The target is a nuclear transport factor 2 family protein from an unclassified Rhodoblastus, and the sequence shown may be one domain of it. The binder is a 114-residue nanobody (VHH). No assay has been run: every structure and every effect on binding described here is a model's prediction.

Target sequence: MQSDDALHRLGAVDREMIEHRLRTIFERRAEGDIPGMLEYAAEDILYSTRGNWTLYPFVQTVRGKEAVRKILATVDVMYENFGSNIHELVIDGDRAALHRTSHLRNRGTGERIAIDVCDFARFRDGLIVEFAEYPDSAALMR

Starting nanobody: QVQLVESGGGLVQAEGSLRLSCLVSGDTSGVIVMGWYRQAPGKQREFVARIFEDGDTDYADSVRGRFTISKDNSKKTLYLQMGSLQPEDTAVYYCRLRGYGDYWGQGTQVTVSS

Modelled complex:
Amino acid sequence: MQSDDALHRLGAVDREMIEHRLRTIFERRAEGDIPGMLEYAAEDILYSTRGNWTLYPFVQTVRGKEAVRKILATVDVMYENFGSNIHELVIDGDRAALHRTSHLRNRGTGERIAIDVCDFARFRDGLIVEFAEYPDSAALMR
Amino acid sequence: QVQLVESGGGLVQAEGSLRLSCLVSGDTSGVIVMGWYRQAPGKQREFVARIFEDGDTDYADSVRGRFTISKDNSKKTLYLQMGSLQPEDTAVYYCRLRGYGDYWGQGTQVTVSS
């Protein structure tokens, strides 16, 4: 009984922490605060962007905070990020899935872009160890 | 070229309500997002709410369900309806507009007494 109650309470706390950290990451993304986003990333984080690589040049998988920092900084050279609206967030244990609309501007063309993105994340000890995003690659060509 | 002027701040009792306004002047053709931020004494400025040109909204966890952001494009005004106010909501509230540029208002004080 006691151990089951403690495990249940820990699970509820973990869910709140996971949701808060994910929402905070996207808030910090909107502010251009890449160091702040990476505060919640494990040193050996596995990060991927999936989709049609012929449409979006950042489709790749990398490991480590520094590799993620470089990708995010390079994306920021091409696109200005204004934040995301999270429509749905599902948390099951140490895993999360979310659907969001990301609001961007192509710095080269000036075009405003709203793209749907689905993400999957896995946490360990409060840090993200895996993060995979699946953006609408065709929207990014605009 | 864009100016933002906040109004509607003041002293309010806990559990009370206030509506903040932000009047936008100048060329707004490049707007992508407008929002509210706040700064309590001794703390860093924090995000409160934002609204995108397509009407999508986003809120900080601390205000979700209590605050509502909206805009009236014909009046060039951004609003923040604040309900169920608590002393922790005491801060200077700033309007922000982002697009071709990044513009901030001067802020309006909100003080929530217990």

The site spans helix and strand. Its helical side includes target H20, R23, E27, A30 and E31, and its strand side includes E80 through N85, H103, R105 and R112. The starting nanobody meets it with all three CDRs and part of the framework. Residues are numbered sequentially along each chain, so nanobody positions do not follow an antibody numbering scheme. Every mutation is in the nanobody, and each mutant is built on and compared with the best design so far.

## Mutant 1: D56N

With D56N applied, predicted binding to the target is enhanced. This CDR2 position rests against target N85 both before and after the change. Asparagine keeps the shape of aspartate without the charge, which may suit a neutral, polar neighbor better. Elsewhere, framework D61 loses its salt bridge to target R23, so the contacts alone do not account for the gain. D56N is carried forward.

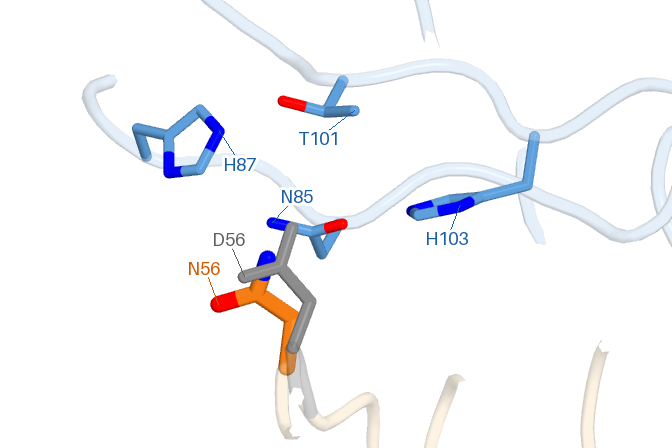
D56N with target N85, H87, T101 and H103; in the close-ups, the old side chain is gray, the new one orange and the target's residues blue. Dashes in these pictures mark polar contacts in a single prediction; some don't hold up in repeat predictions, and the text doesn't count them.

## Mutant 2: F52Y+G99S+Y100D

The F52Y+G99S+Y100D variant's computed engagement with the target remains about steady. In CDR2, F52 lies across target F82, G83, S84 and H103. Tyrosine adds a hydrogen bond to the F82 backbone but gives up S84. In CDR3, S99 keeps the backbone hydrogen bond that glycine makes to target R105, and D100 forms a salt bridge with R105 where tyrosine simply leans on it. The new polar contacts bring no net benefit, though gains and losses could be cancelling. None of these mutations is kept.

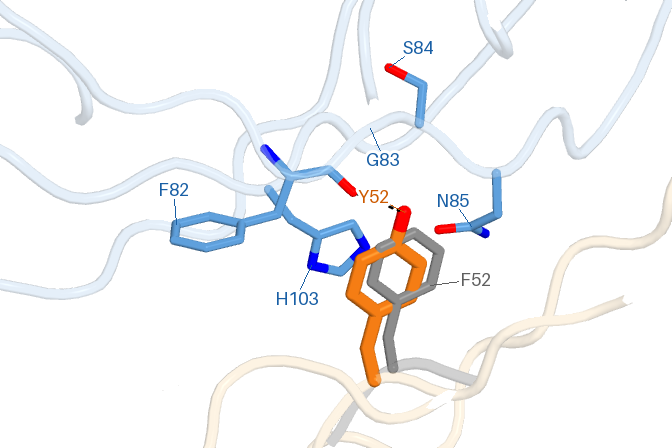
F52Y with target F82, G83, S84, N85 and H103.

## Mutant 3: S29A

After S29A, the binder is expected to show roughly the same affinity as the best design so far. S29 in CDR1 only grazes target R112, and alanine has no lasting contact with the target. The serine hydroxyl appears to contribute little at this edge of the interface. The mutation is not adopted.

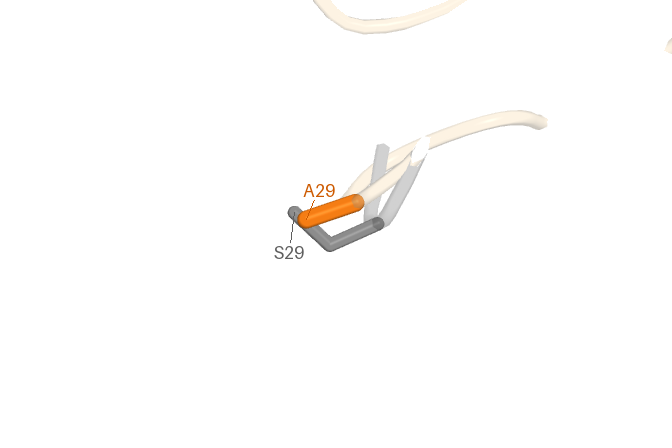
S29A, with no target residue near enough to be drawn.

## Mutant 4: G99Y

Following G99Y, the target is predicted to be bound less well than by the best design so far. The backbone of G99 in CDR3 hydrogen-bonds to target R105. Tyrosine loses that bond and lies against target R112 instead. Since the small serine of mutant 2 keeps the bond, a plausible reading is that the bulky ring shifts the loop and its new contact does not make up for it. G99 stays.

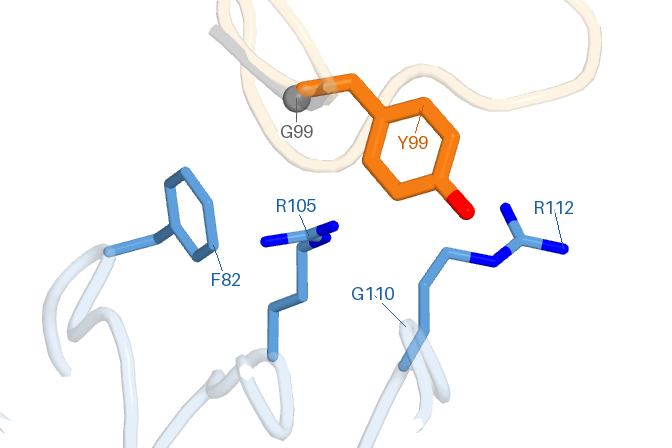
G99Y with target F82, R105, G110 and R112.

## Mutant 5: E53D

With E53D in place, modelled binding is stronger than for the best design so far. E53 in CDR2 hardly reaches target R112, whereas aspartate sits against it and forms a salt bridge. The charge is unchanged, so the benefit probably comes from where the shorter side chain holds its carboxylate. The backbone of nanobody V31 loses a hydrogen bond to the same arginine, apparently an affordable trade. E53D joins D56N.

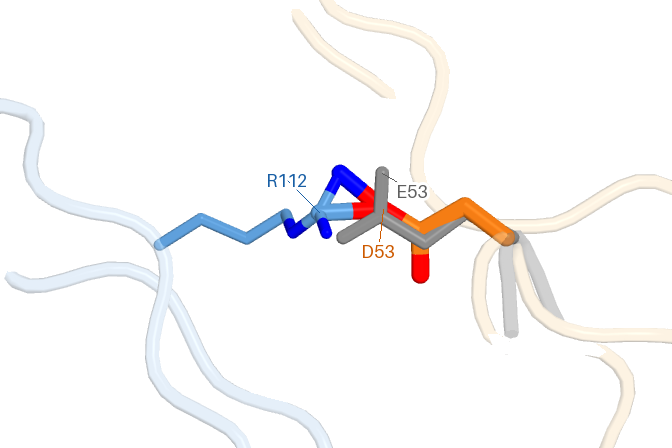
E53D with target R112.

## Mutant 6: R98E

With R98E, the binder is predicted to bind the target far less avidly. R98 in CDR3 hydrogen-bonds to the backbones of target A30 and N81, forms a salt bridge with E80 and lies against F82, linking the two sides of the site. The mutant has no reliable modelled placement on the target, so its contacts cannot be read. Glutamate cannot donate those hydrogen bonds and would bring a negative charge toward E80, which likely explains the large loss. R98 is retained.

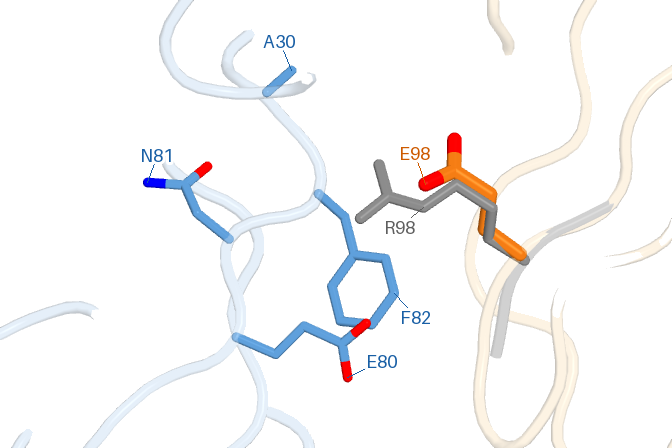
R98E, overlaid on the earlier design's pose, with target A30, E80, N81 and F82.

## Mutant 7: F52L+D58T+Y100W

With F52L+D58T+Y100W applied, computed binding is sharply reduced. Beforehand, F52 covers target F82 through N85 as well as H103, while D58 in CDR2 only brushes target S84 and Y100 only brushes R105. Afterward, the model cannot settle on how the two proteins fit together. Losing the flat ring at 52 is a reasonable suspect because it has the broadest contact, but the three changes are not separated. All are dropped.

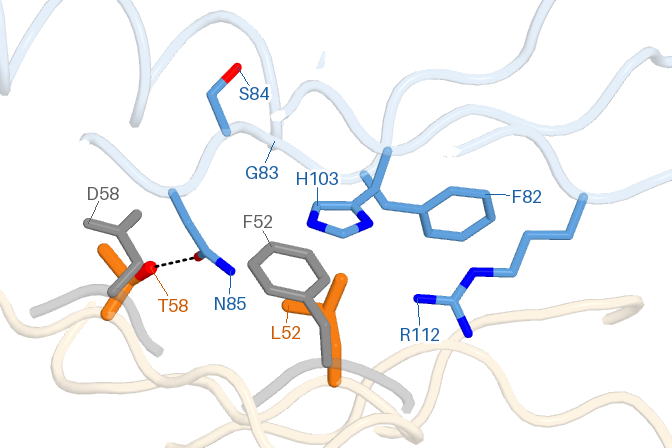
F52L and D58T with target F82, G83, S84, N85, H103 and R112.

## Mutant 8: D58A

The D58A variant's engagement with the target is predicted to intensify. Aspartate makes only slight contact with target S84, and alanine is similarly marginal, just reaching S84 and E27. The notable change is nearby, where nanobody R50 gains a salt bridge to target E27. Removing the carboxylate may ease repulsion with E27 and free R50 to pair with it. D58A is added to D56N and E53D.

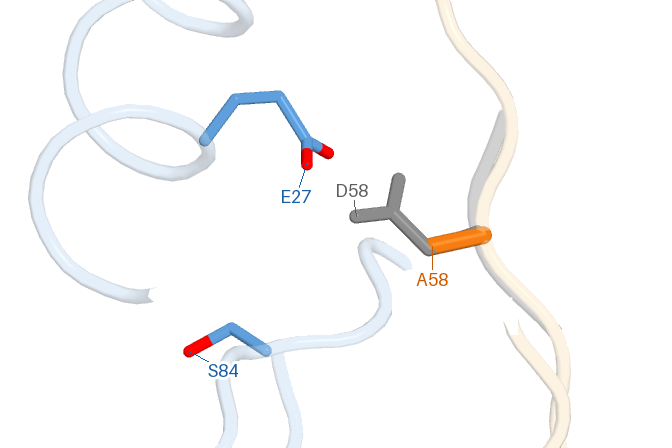
D58A with target E27 and S84.

## Mutant 9: G30D

After G30D, the binder shows a predicted loss in affinity relative to the best design so far. G30 in CDR1 lightly touches target R105. Aspartate lightly touches R112 instead and forms a salt bridge with neither arginine, while nanobody F52 loses contact with target N85. The loop may need glycine's flexibility, or the added charge may be buried without a partner; the contacts do not settle this. G30 stays.

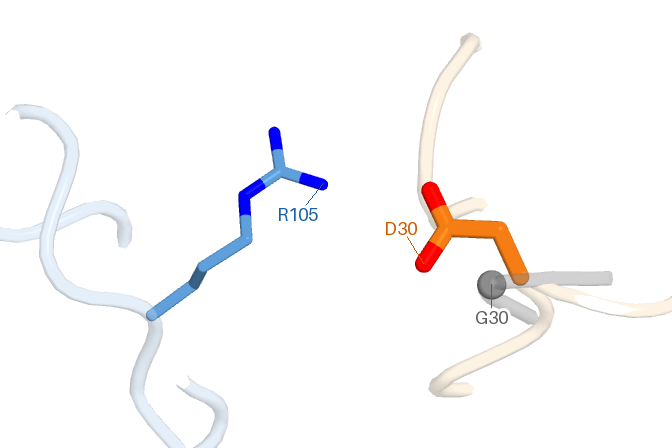
G30D with target R105.

## Mutant 10: D54G+T57Y+R98N

Following D54G+T57Y+R98N, the target is expected to be bound much more poorly than by the best design so far. D54 and T57 in CDR2 start out with only glancing contacts, to target H103 and N85 respectively, while R98 engages A30, E80, N81 and F82. The mutant yields no dependable model of the complex. Asparagine is probably too short to span arginine's partners and has no positive charge. That fits mutant 6, but the CDR2 mutations may share the blame. The set is discarded.

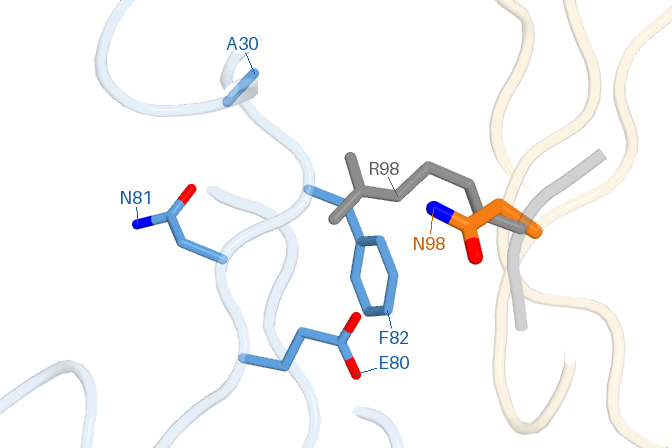
R98N with target A30, E80, N81 and F82.

## Mutant 11: F52W+Y59L+Y100G

With F52W+Y59L+Y100G in place, predicted binding is stronger than for the best design so far. Tryptophan keeps the contacts of F52 with target F82 through N85 and H103, and adds a hydrogen bond to the F82 backbone. Y59 in CDR2 skims target E27, and leucine makes no consistent contact. Replacing Y100 with glycine leaves only a faint touch on target R105, and nanobody R98 loses its salt bridge to E80.

A broad ring that also donates a hydrogen bond seems well suited to the exposed strand, but the gain belongs to the three mutations together. All three are carried forward.

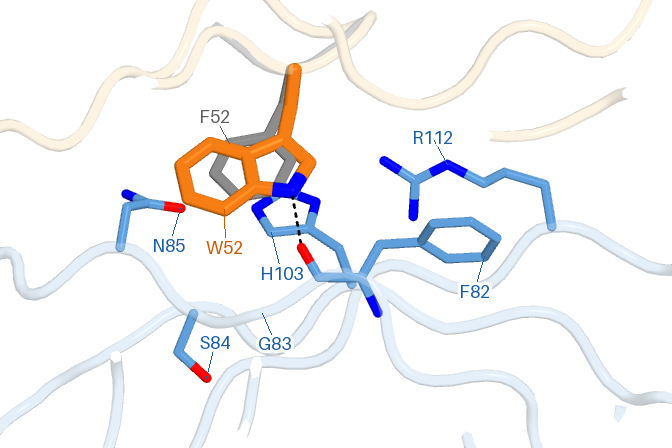
F52W with target F82, G83, S84, N85, H103 and R112.

## Mutant 12: D53E

With D53E, the binder is expected to bind the target less avidly. This reverses mutant 5 in the newer background. Here both acids form a salt bridge with target R112, and glutamate even restores the hydrogen bond from the nanobody's V31 backbone to R112. The contacts therefore do not explain the loss. Both comparisons favor aspartate, perhaps because its shorter side chain gives up less freedom on binding. D53 is retained.

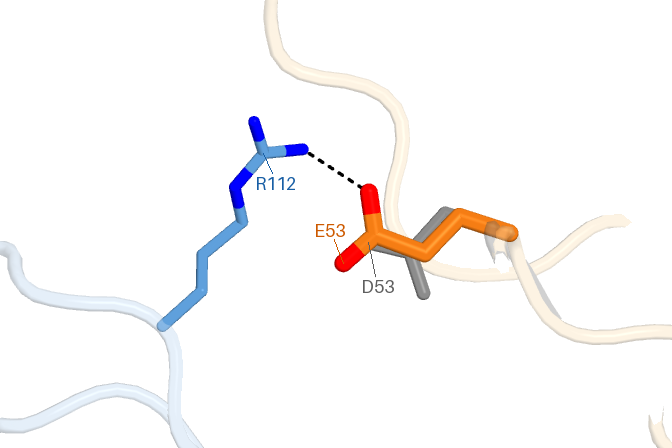
D53E with target R112.

## Mutant 13: R98F

With R98F applied, modelled binding is reduced. Phenylalanine still lies against target F82 but cannot make arginine's hydrogen bonds to the A30 and N81 backbones. Nanobody V33 also loses contact with F82. The drop is smaller than in the mutants carrying E98 or N98, which suggests that packing preserves part of this position's role and that the hydrogen bonds supply the rest. R98 stays.

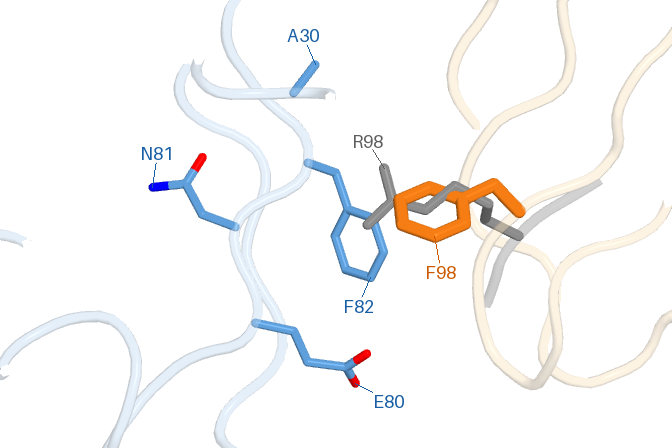
R98F with target A30, E80, N81 and F82.

## Mutant 14: R96L

The R96L variant's computed engagement with the target fades. R96 in CDR3 forms a salt bridge with target E31, while leucine has no stable target contact. Nanobody Y37 and R50 also engage E31, but they do not appear to make the arginine redundant. This acidic patch seems to call for a long, positive side chain, and R96 is kept.

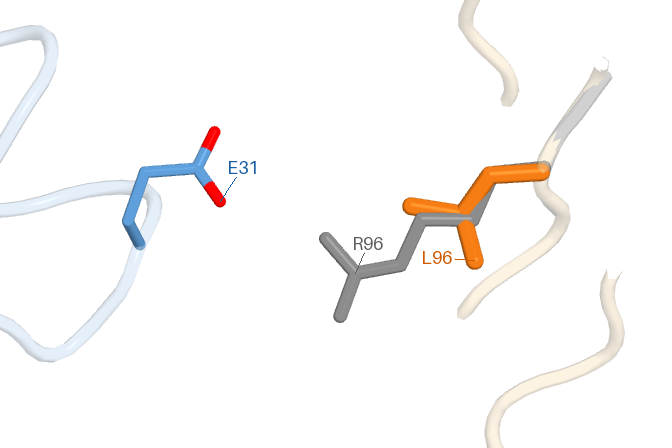
R96L with target E31.

## Mutant 15: W52Y

After W52Y, the binder shows approximate parity in predicted affinity with the best design so far. Tyrosine keeps the hydrogen bond to the target F82 backbone and adds one to the S84 backbone. It still rests on F82, S84 and H103, but no longer on G83 or N85.

The surrounding nanobody residues adjust. R50 exchanges its salt bridge to target E31 for a hydrogen bond to the S84 backbone, A58 meets target N85, and D61 regains its salt bridge to target R23. These changes seem to balance, so either ring can serve here. W52 remains.

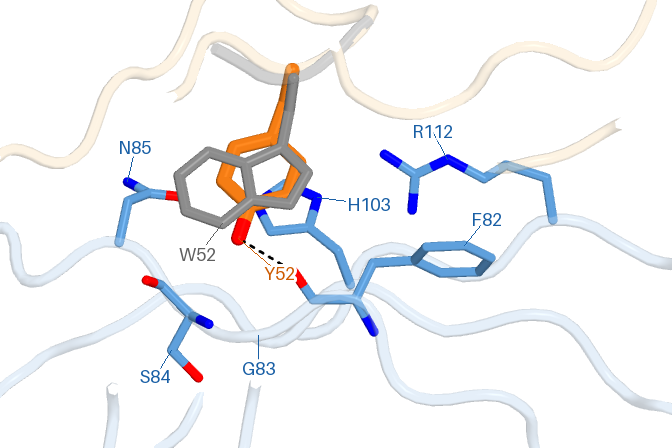
W52Y with target F82, G83, S84, N85, H103 and R112.

## Mutant 16: V33A

Following V33A, the target is predicted to be bound about as well as by the best design so far. Both valine and alanine at this CDR1 position contact target F82. Nanobody I32, W52 and R98 also surround that ring, which may be why a smaller side chain costs so little. V33 is left in place.

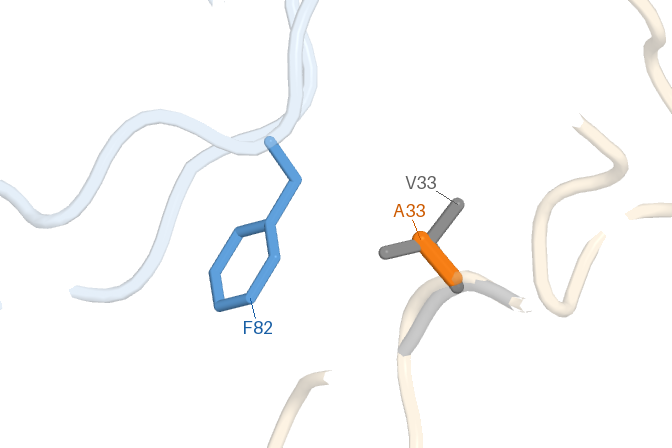
V33A with target F82.

## Mutant 17: D54L

With D54L in place, expected binding is about the same as for the best design so far. Aspartate at this CDR2 position skims target H103, and leucine skims R112 and A114. Neither engages firmly, which probably explains why swapping an acid for a hydrophobic residue matters so little. The mutation is not kept.

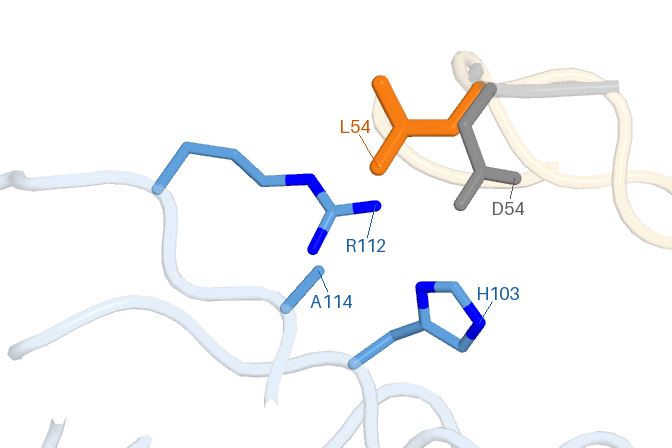
D54L with target H103, R112 and A114.

## The final design

The best design overall is mutant 11, which carries F52W+E53D+D56N+D58A+Y59L+Y100G relative to the start. It is predicted to bind far better than the starting nanobody, and its interface is modelled with confidence.

Final nanobody: QVQLVESGGGLVQAEGSLRLSCLVSGDTSGVIVMGWYRQAPGKQREFVARIWDDGNTALADSVRGRFTISKDNSKKTLYLQMGSLQPEDTAVYYCRLRGGGDYWGQGTQVTVSS

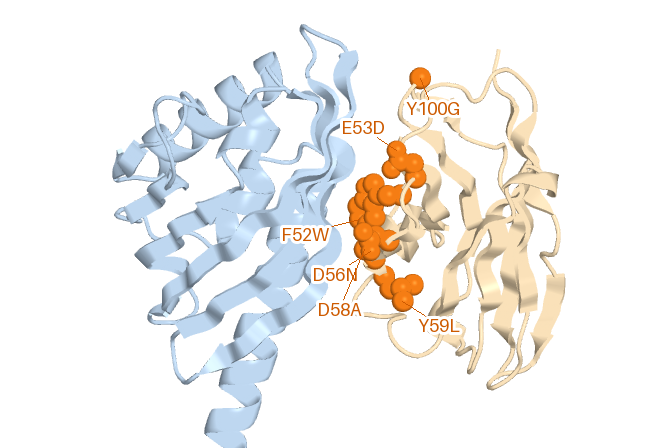
The final complex, with the target in pale blue, the nanobody in pale orange and the side chains that differ from the start as orange spheres.

## What the target wants

On the strand side, the predictions favor enclosing target F82 with nanobody I32, V33, W52 and R98. Position 52 suits an aromatic ring that can hydrogen-bond to the target backbone, with tryptophan and tyrosine about equal, and position 33 accepts valine or alanine. Aspartate is preferred over glutamate at 53, opposite target R112, and asparagine over aspartate at 56, against target N85.

Toward the helical side, the predictions favor positive charge and hydrogen-bond donors. Nanobody R98 reaches the backbones of target A30 and N81, and every mutant that replaces it fares worse. R96 pairs with target E31, supported by R50 and Y37, and a small, neutral residue at 58 does better than aspartate near target E27. Framework F47, D61 and R64 contact target E27, H20 and R23 respectively, but are untested.

The changes to avoid, on these predictions, are removing R96 or R98, above all putting an acid at 98, and replacing the glycines with aspartate at 30 or a bulky ring at 99. Leucine at 52 is suspect, though it appears only in combination. The peripheral positions 29 and 54 tolerate the substitutions tried, with no predicted gain.